Our target is an ABM domain-containing protein from Allomuricauda nanhaiensis, and the sequence may represent just one domain of it. The site is a largely helical surface, where methionines lie among charged and polar residues, bordered by loops and a strand.

The target sequence is: MKNRVLLILLSVLVGNLACKKPKTNNTMIIEITKFQLKDGVTEDIFNQASLEFNKNYCSRCEGLVRRHLVKTDNGYMDIFLWKSREHVEKVQETFMQDEDAMKFASMIDTVGFEMKNYEAVGIYNFNN

Our starting binder is a nanobody: QVQLVESGGALVQPGGSLRLSCAASGFTVRDAILRWYRQAPGKEREWVAGMMPGGIRISYEDSVKGRFTISRDDARNTVYLQMNSLKPEDTAVYYCNVWDGKKYWGQGTQVTVSS

In silico complex, binder last:
């Protein structure tokens, strides 16, 4: 008797959990990295490497919508807009095996390096 | 004079474990992009695992996730690959790979998983 009651309760809980999964796959993602350059890497060298990275790697990234490379007071910020979390995760799984990606990444100092992903709750474009 | 010397390859039974080492000289492993590759007979070399400088990101090829672990010992300037739950399909020559201004390869160490 106890076992049958427990099985019924577990079946209901599992069914309800399966039906309530959030729909996050369509949410666009903003990936932000913040960093400084390694010693010996000039802005001119880095800017050229960024053009090559954009041409040879970013152009192949499925779901990458936009990239803004930003100079800050103490370094750089690279801002990526992705169509979905799945696109970001796929790129992150294969990033380290890509030779063009690794060439670019090798210029970045890891001291103070940060990377964060944000769900975009609104994206607004204007033709002013 | 960058050198990468892999060691620890051996013959092991399926389900066994093995730890590979890659002793580095001529650069600091903490500051480099660190990768492991493998090449089975008659196949192309394939990426297995990677670690960004400072350990800020670590990733694995799907078939080794949960079984293999890349790590680093900065005091010994050495990279490791811990391989658990080994399968016959893990049989390959394993190569250490490094990006530090240029790309460098070790000479490899043989891993054989067989009864």
């Amino acid at each position: 008797m106890k076992n049958r009651v427990l099985l019924i309760l577990l079946s209901v809980l599992v069914g309800n959990l399966a039906c309530k999964k959030p729909k996050t796959n369509n949410t666009m993602i903003i990936e932000i990295t913040k960093f400084q350059l390694k010693d010996g890497v000039t802005e001119d060298i880095f800017n050229q490497a960024s053009l090559e990275f954009n041409k040879n790697y970013c152009s192949r990234c499925e779901g990458l919508v936009r990239r803004h490379l930003v100079k800050t007071d103490n370094g750089y910020m690279d801002i990526f807009l992705w169509k979905s979390r799945e696109h970001v995760e796929k790129v992150q799984e294969t990033f380290m095996q890509d030779e063009d990606a690794m060439k670019f990444a090798s210029m970045i100092d890891t001291v103070g390096f940060e990377m964060k992903n944000y769900e975009a709750v609104g994206i607004y474009n204007f033709n002013n | 004079q960058v050198q990468l010397v892999e060691s620890g390859g051996a013959l092991v039974q399926p389900g066994g474990s093995l730890r590979l080492s890659c002793a580095a000289s001529g650069f600091t492993v903490r500051d480099a992009i660190l990768r492991w590759y493998r090449q089975a007979p008659g196949k192309e070399r394939e990426w297995v695992a990677g670690m960004m400088p400072g350990g800020i990101r670590i990733s694995y090829e799907d078939s080794v996730k949960g079984r293999f672990t890349i790590s680093r010992d900065d005091a010994r300037n050495t990279v490791y690959l811990q391989m658990n739950s080994l399968k016959p399909e893990d049989t390959a020559v394993y190569y250490c790979n490094v990006w530090d201004g240029k790309k460098y390869w070790g000479q490899g160490t043989q891993v054989t998983v067989s009864s």

Residues are numbered sequentially along each chain, with no antibody numbering scheme. The structures are computed, and every statement about binding is a prediction drawn from the modeled interface, with nothing measured.

We begin with W99I+G101L in CDR3. The binder's Trp99 rests on the target's Met102 and Lys103, while Gly101 has no lasting contact. This mutant is expected to help, and it becomes the running best. Ile99 keeps Met102, and Leu101 reaches the target's Val41 and Met107. That new hydrophobic contact plausibly outweighs the smaller side chain at 99.

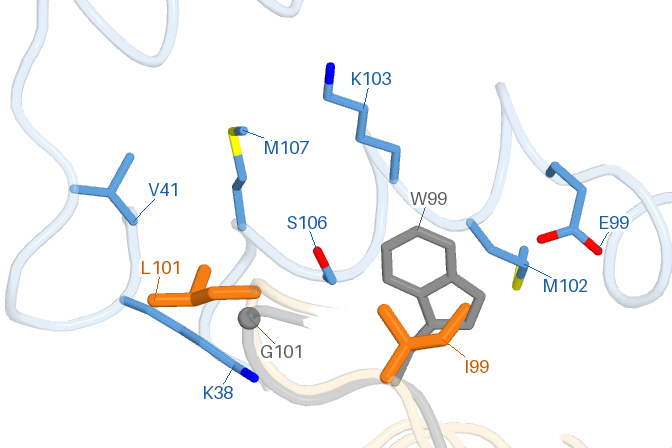
W99I+G101L near target Val41, Met102, Lys103 and Met107, with old side chains gray, new ones orange and target residues blue. Only one of the repeated predictions is pictured each time, with dashes for its possible hydrogen bonds; the description keeps to bonds found in a majority of the models.

Next comes G50A+S59M in CDR2, where both original residues only graze the target's Met96. The pair is expected to hurt badly. Both replacements contact Met96, and Met59 adds target Glu93, but the binder's Arg35 loses its hydrogen bond to the Met96 backbone, Trp47 loses Met96, and Ile56 loses target Phe113. The added bulk may displace neighbors that were already well seated.

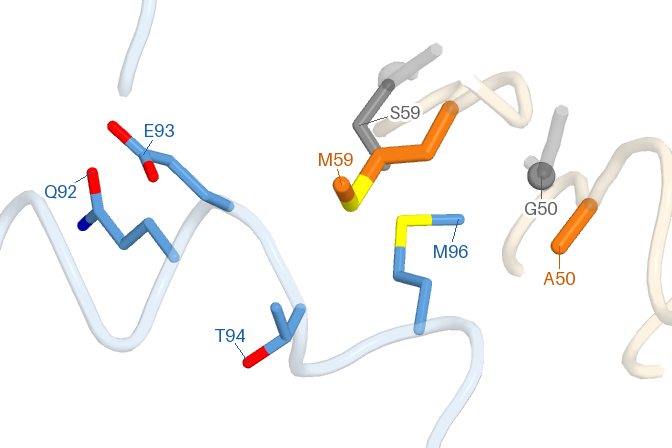
G50A+S59M with target Gln92, Glu93 and Met96.

I56V+S59D alters Ile56, which lies against the target's Phe113, and Ser59, at the edge of Met96. We expect little difference, so the running best stays. Val56 touches target Thr110 instead, Asp59 meets Met96, and the binder's Arg57 gains a hydrogen bond to the backbone of target Gln92. Gains and losses seem to balance.

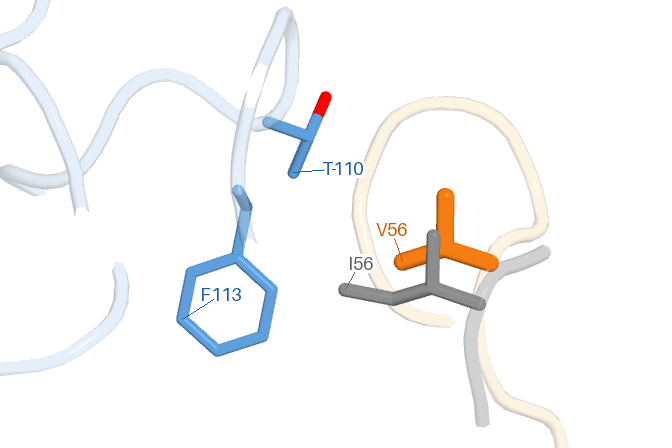
I56V with target Thr110 and Phe113.

D31A+D100F concerns the target's Lys38, which takes a backbone hydrogen bond from Asp31 in CDR1 and a salt bridge from Asp100 in CDR3. These changes are expected to hurt. Ala31 preserves the backbone bond, but Phe100 merely brushes the lysine, and Leu101 leaves target Val41 and Met107. Losing the charge pair may unsettle this part of CDR3.

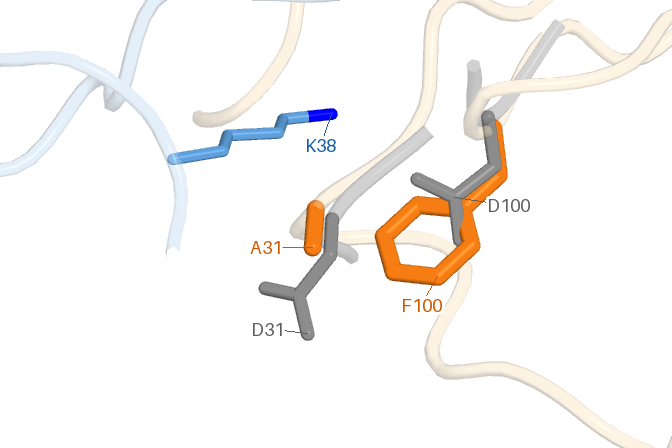
D31A+D100F with target Lys38.

In G50N+L101N, asparagines replace the glycine beside target Met96 and the leucine against target Val41 and Met107. It is expected to hurt severely. The model cannot place this binder reliably, so we have no new contacts to read. Crowding at 50 or a polar amide on a greasy patch could each be responsible.

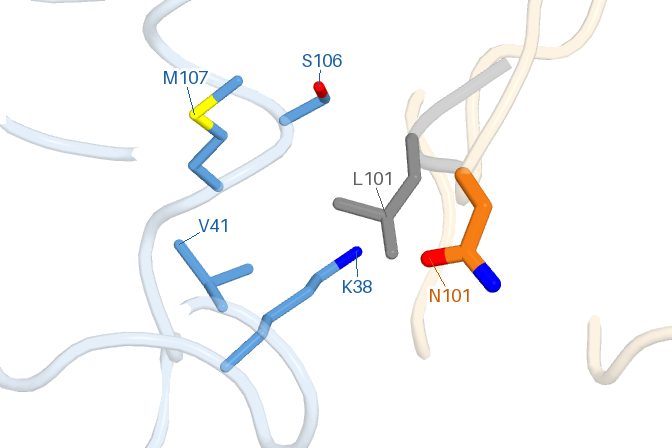
L101N, overlaid on the earlier pose, with target Lys38, Val41, Ser106 and Met107.

Now take G50F+R57F. Gly50 skims the target's Met96, and Arg57 lies along Gln92 and Met96. This mutant is expected to hurt a great deal. Both rings reach Met96, and Phe50 also meets target Met102, but the binder shifts and its Met52 loses both methionines. A ring at 50 probably competes for the space Met52 was using.

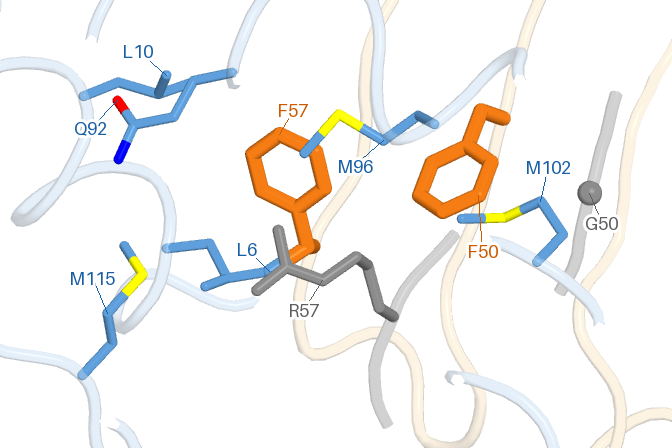
G50F+R57F with target Gln92, Met96, Met102 and Met115.

R57K+L101G swaps the arginine on target Gln92 and Met96, and removes the side chain on target Val41 and Met107. Together they are expected to hurt. Lys57 keeps the charge and the Met96 contact, while Gly101 holds nothing steadily. The vacated hydrophobic patch is the likelier cost, though the lost Gln92 contact may contribute.

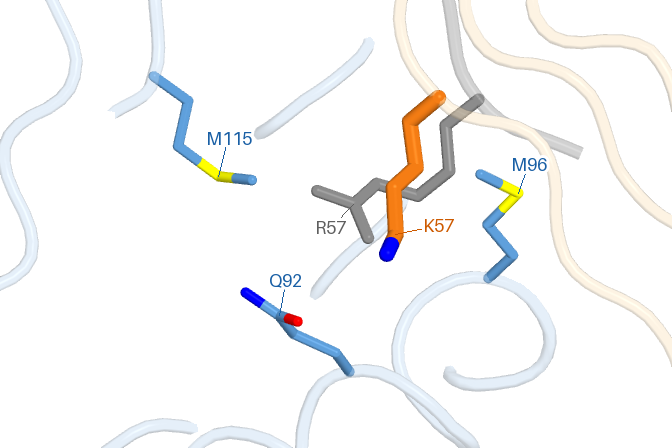
R57K with target Gln92, Met96 and Met115.

With G50F+R57V, we return to Gly50 near the target's Met96 and Arg57 on its Gln92 and Met96. The combination is expected to hurt heavily, and no dependable binding arrangement emerges. Every mutant that enlarges position 50 has fared very poorly, suggesting there is little room there, although each carries another change.

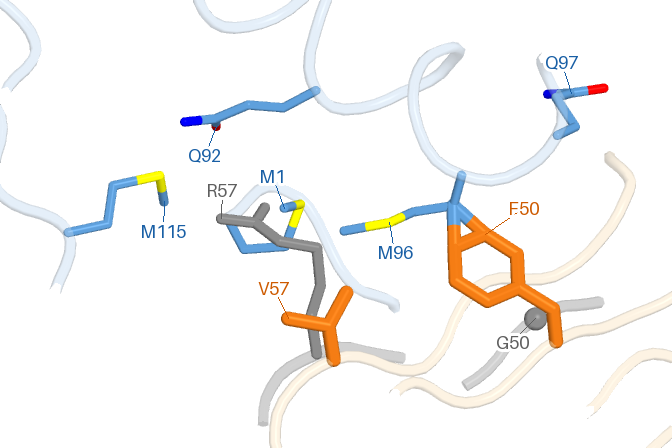
G50F+R57V with target Gln92, Met96, Gln97 and Met115.

R57S+I99W changes that same arginine, along with Ile99, which touches the target's Met102. Predicted binding is about level, and the running best stands. Ser57 scarcely reaches Met96, whereas Trp99 hydrogen bonds to target Glu99 and covers Met102, Lys103 and Ser106. A gain at 99 may offset a loss at 57, or neither may matter much.

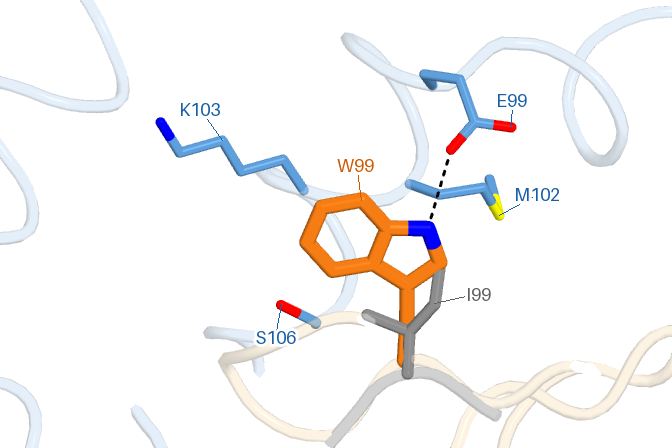
I99W with target Glu99, Met102, Lys103 and Ser106.

Back in CDR2, G54D+S59F replaces a glycine with no persistent contact and the serine that grazes target Met96. This pair is expected to help, giving us a new running best. Phe59 lies against the target's Gln92 and Met96, and Asp54 lightly touches Thr110 and Phe113. The binder's Arg35 now also leans on Met96, while Arg57 takes over Phe113 from Ile56. Better coverage of Met96 is a plausible reason, but we cannot divide the credit.

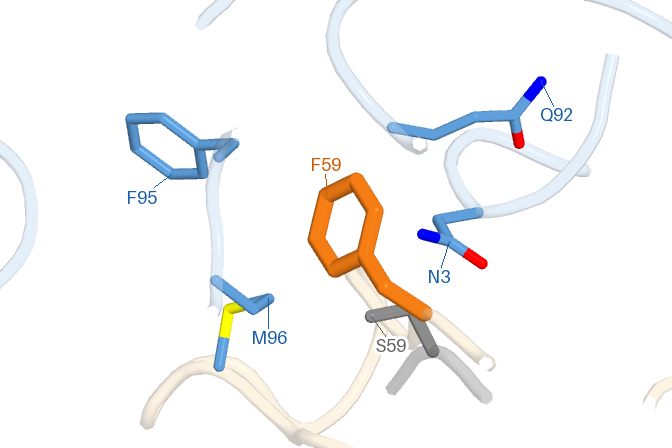
S59F with target Gln92, Phe95 and Met96.

F59W+D100K enlarges the ring on target Gln92 and Met96 and reverses the charge paired with target Lys38. We expect this to hurt substantially. Trp59 keeps the same partners, but Lys100 finds no stable contact. Putting a positive charge where the target offers one too is the more obvious suspect.

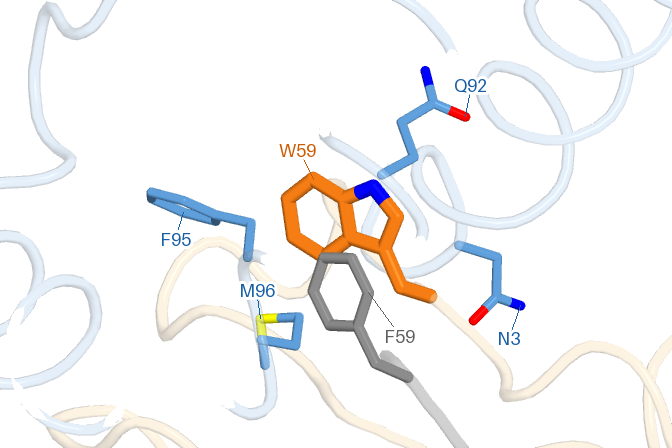
F59W with target Gln92, Phe95 and Met96.

Then we have I99W+L101V. Ile99 sits on the target's Met102, and Leu101 now spans its Lys38, Val41 and Met107. The mutant is expected to help and takes over as the running best. Trp99 hydrogen bonds to target Glu99 and rests against it, Met102 and Lys103. Val101 keeps Met107 and adds a backbone hydrogen bond with target Ser106. Perhaps the shorter valine lets the loop settle closer, while the indole supplies both a broad surface and a hydrogen bond donor.

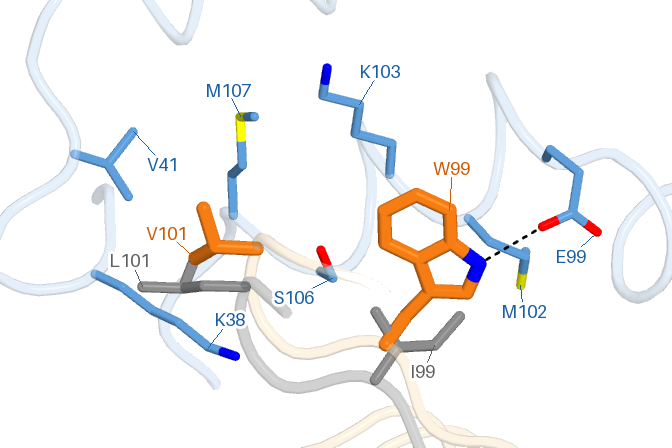
I99W+L101V with target Glu99, Met102, Lys103, Ser106 and Met107.

F59S+K103E removes the ring from target Gln92 and Met96 and reverses the binder's Lys103, which forms a salt bridge with target Glu99. The expected effect is roughly neutral, so we keep the running best. Ser59 hardly reaches Met96, Glu103 sits near a like charge, and Val101 picks up target Val41. The contacts do not explain this tolerance well, but neither the ring nor the salt bridge appears essential.

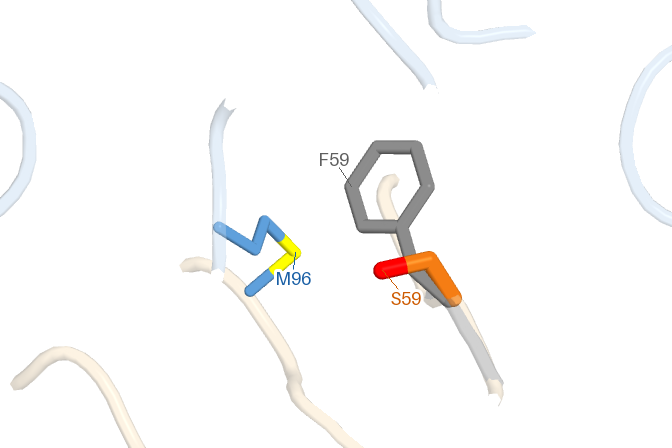
F59S, with the earlier binder overlaid on the new pose, beside target Met96.

W99N+D100L changes the tryptophan on target Glu99, Met102 and Lys103, and the aspartate paired with target Lys38. This is expected to hurt greatly. No trustworthy pose is found, probably because CDR3 gives up a broad nonpolar surface and a polar anchor at once.

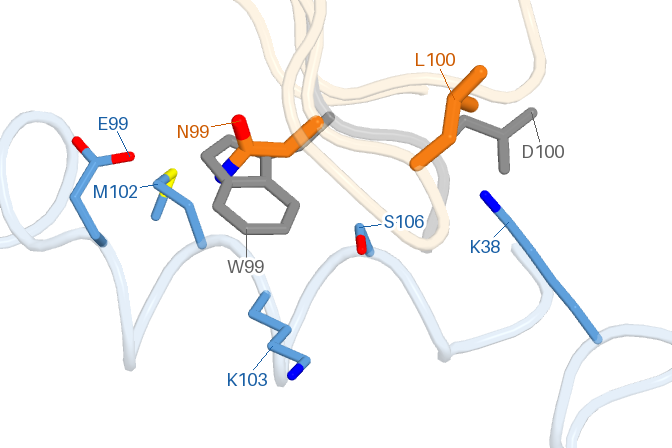
W99N+D100L, overlaid on the earlier pose, with target Lys38, Glu99, Met102 and Lys103.

D31Q+D100N revisits the backbone hydrogen bond and the salt bridge to the target's Lys38. Binding is expected to stay much the same, and the running best is retained. Gln31 keeps the backbone bond, and Asn100 hydrogen bonds to the lysine. So position 100 seems able to do without a charge if it can still accept a hydrogen bond, which phenylalanine, lysine and leucine side chains cannot.

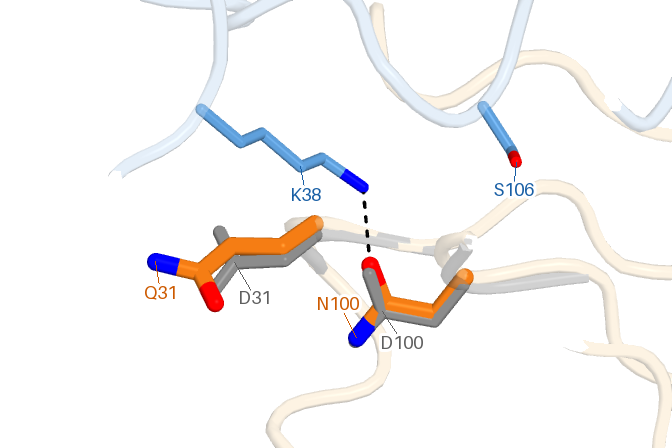
D31Q+D100N with target Lys38 and Ser106.

In W99Y+V101S, we replace the tryptophan on target Glu99, Met102 and Lys103, and the valine engaging target Ser106 and Met107. The changes are expected to hurt markedly. Tyr99 covers Met102, Lys103 and Ser106 but misses the Glu99 hydrogen bond, and Ser101 only brushes Ser106. Since isoleucine served at 99 without that bond, losing the hydrophobic contact with Met107 may matter more.

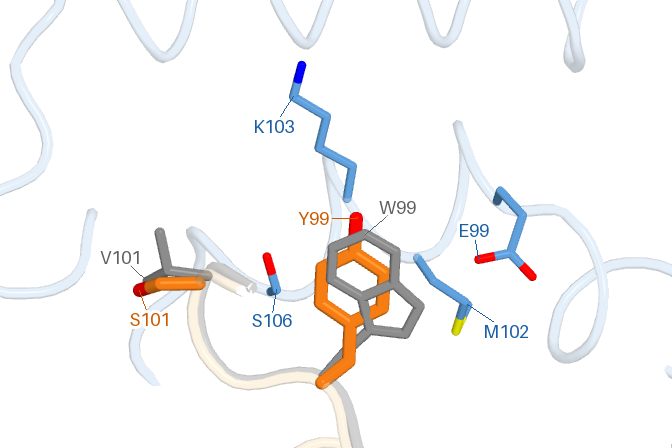
W99Y+V101S, with the earlier binder overlaid on the new pose, near target Glu99, Met102, Lys103 and Ser106.

V101D+K103Y changes the valine on target Ser106 and Met107 and the lysine paired with target Glu99. It is expected to hurt sharply, and the model settles on no reliable complex. Because binder position 103 tolerated glutamate, suspicion falls on Asp101, which would bring a charge to a nonpolar patch.

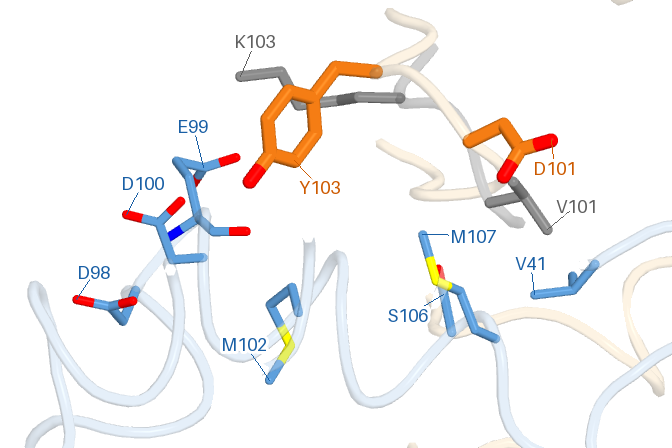
V101D+K103Y, overlaid on the earlier pose, with target Val41, Glu99, Ser106 and Met107.

The best design overall is therefore the one reached with I99W+L101V. Relative to the start it carries G54D+S59F+G101V, with the original Trp99 restored. It is predicted to bind far better than the starting nanobody, and its interface is modeled with confidence.

Its sequence is: QVQLVESGGALVQPGGSLRLSCAASGFTVRDAILRWYRQAPGKEREWVAGMMPDGIRIFYEDSVKGRFTISRDDARNTVYLQMNSLKPEDTAVYYCNVWDVKKYWGQGTQVTVSS

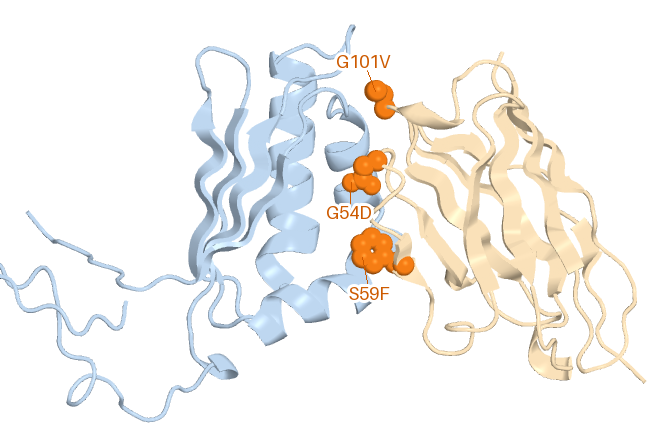
The whole final complex, with the target pale blue, the binder pale orange and side chains that differ from the start as orange spheres.

So what does this target want? In CDR3, the predictions favor a hydrophobic side chain, valine or leucine, at binder position 101 against the target's Met107. At 99 they favor tryptophan, covering target Met102 and hydrogen bonding to target Glu99, though isoleucine serves alongside Leu101. At 100 they favor aspartate or asparagine, facing target Lys38.

Around the target's Met96, the favored design keeps the binder's Arg35, Trp47 and Met52, with Ile33 against target Met102, although these were never varied. Asp54 with Phe59 is favored as a pair, while binder positions 31, 56, 57, 59 and 103 show some latitude. Bearing in mind that the changes all came in pairs, the predictions argue against anything larger than glycine at 50, against greasy or positive side chains at 100, and against glycine or polar residues at 101.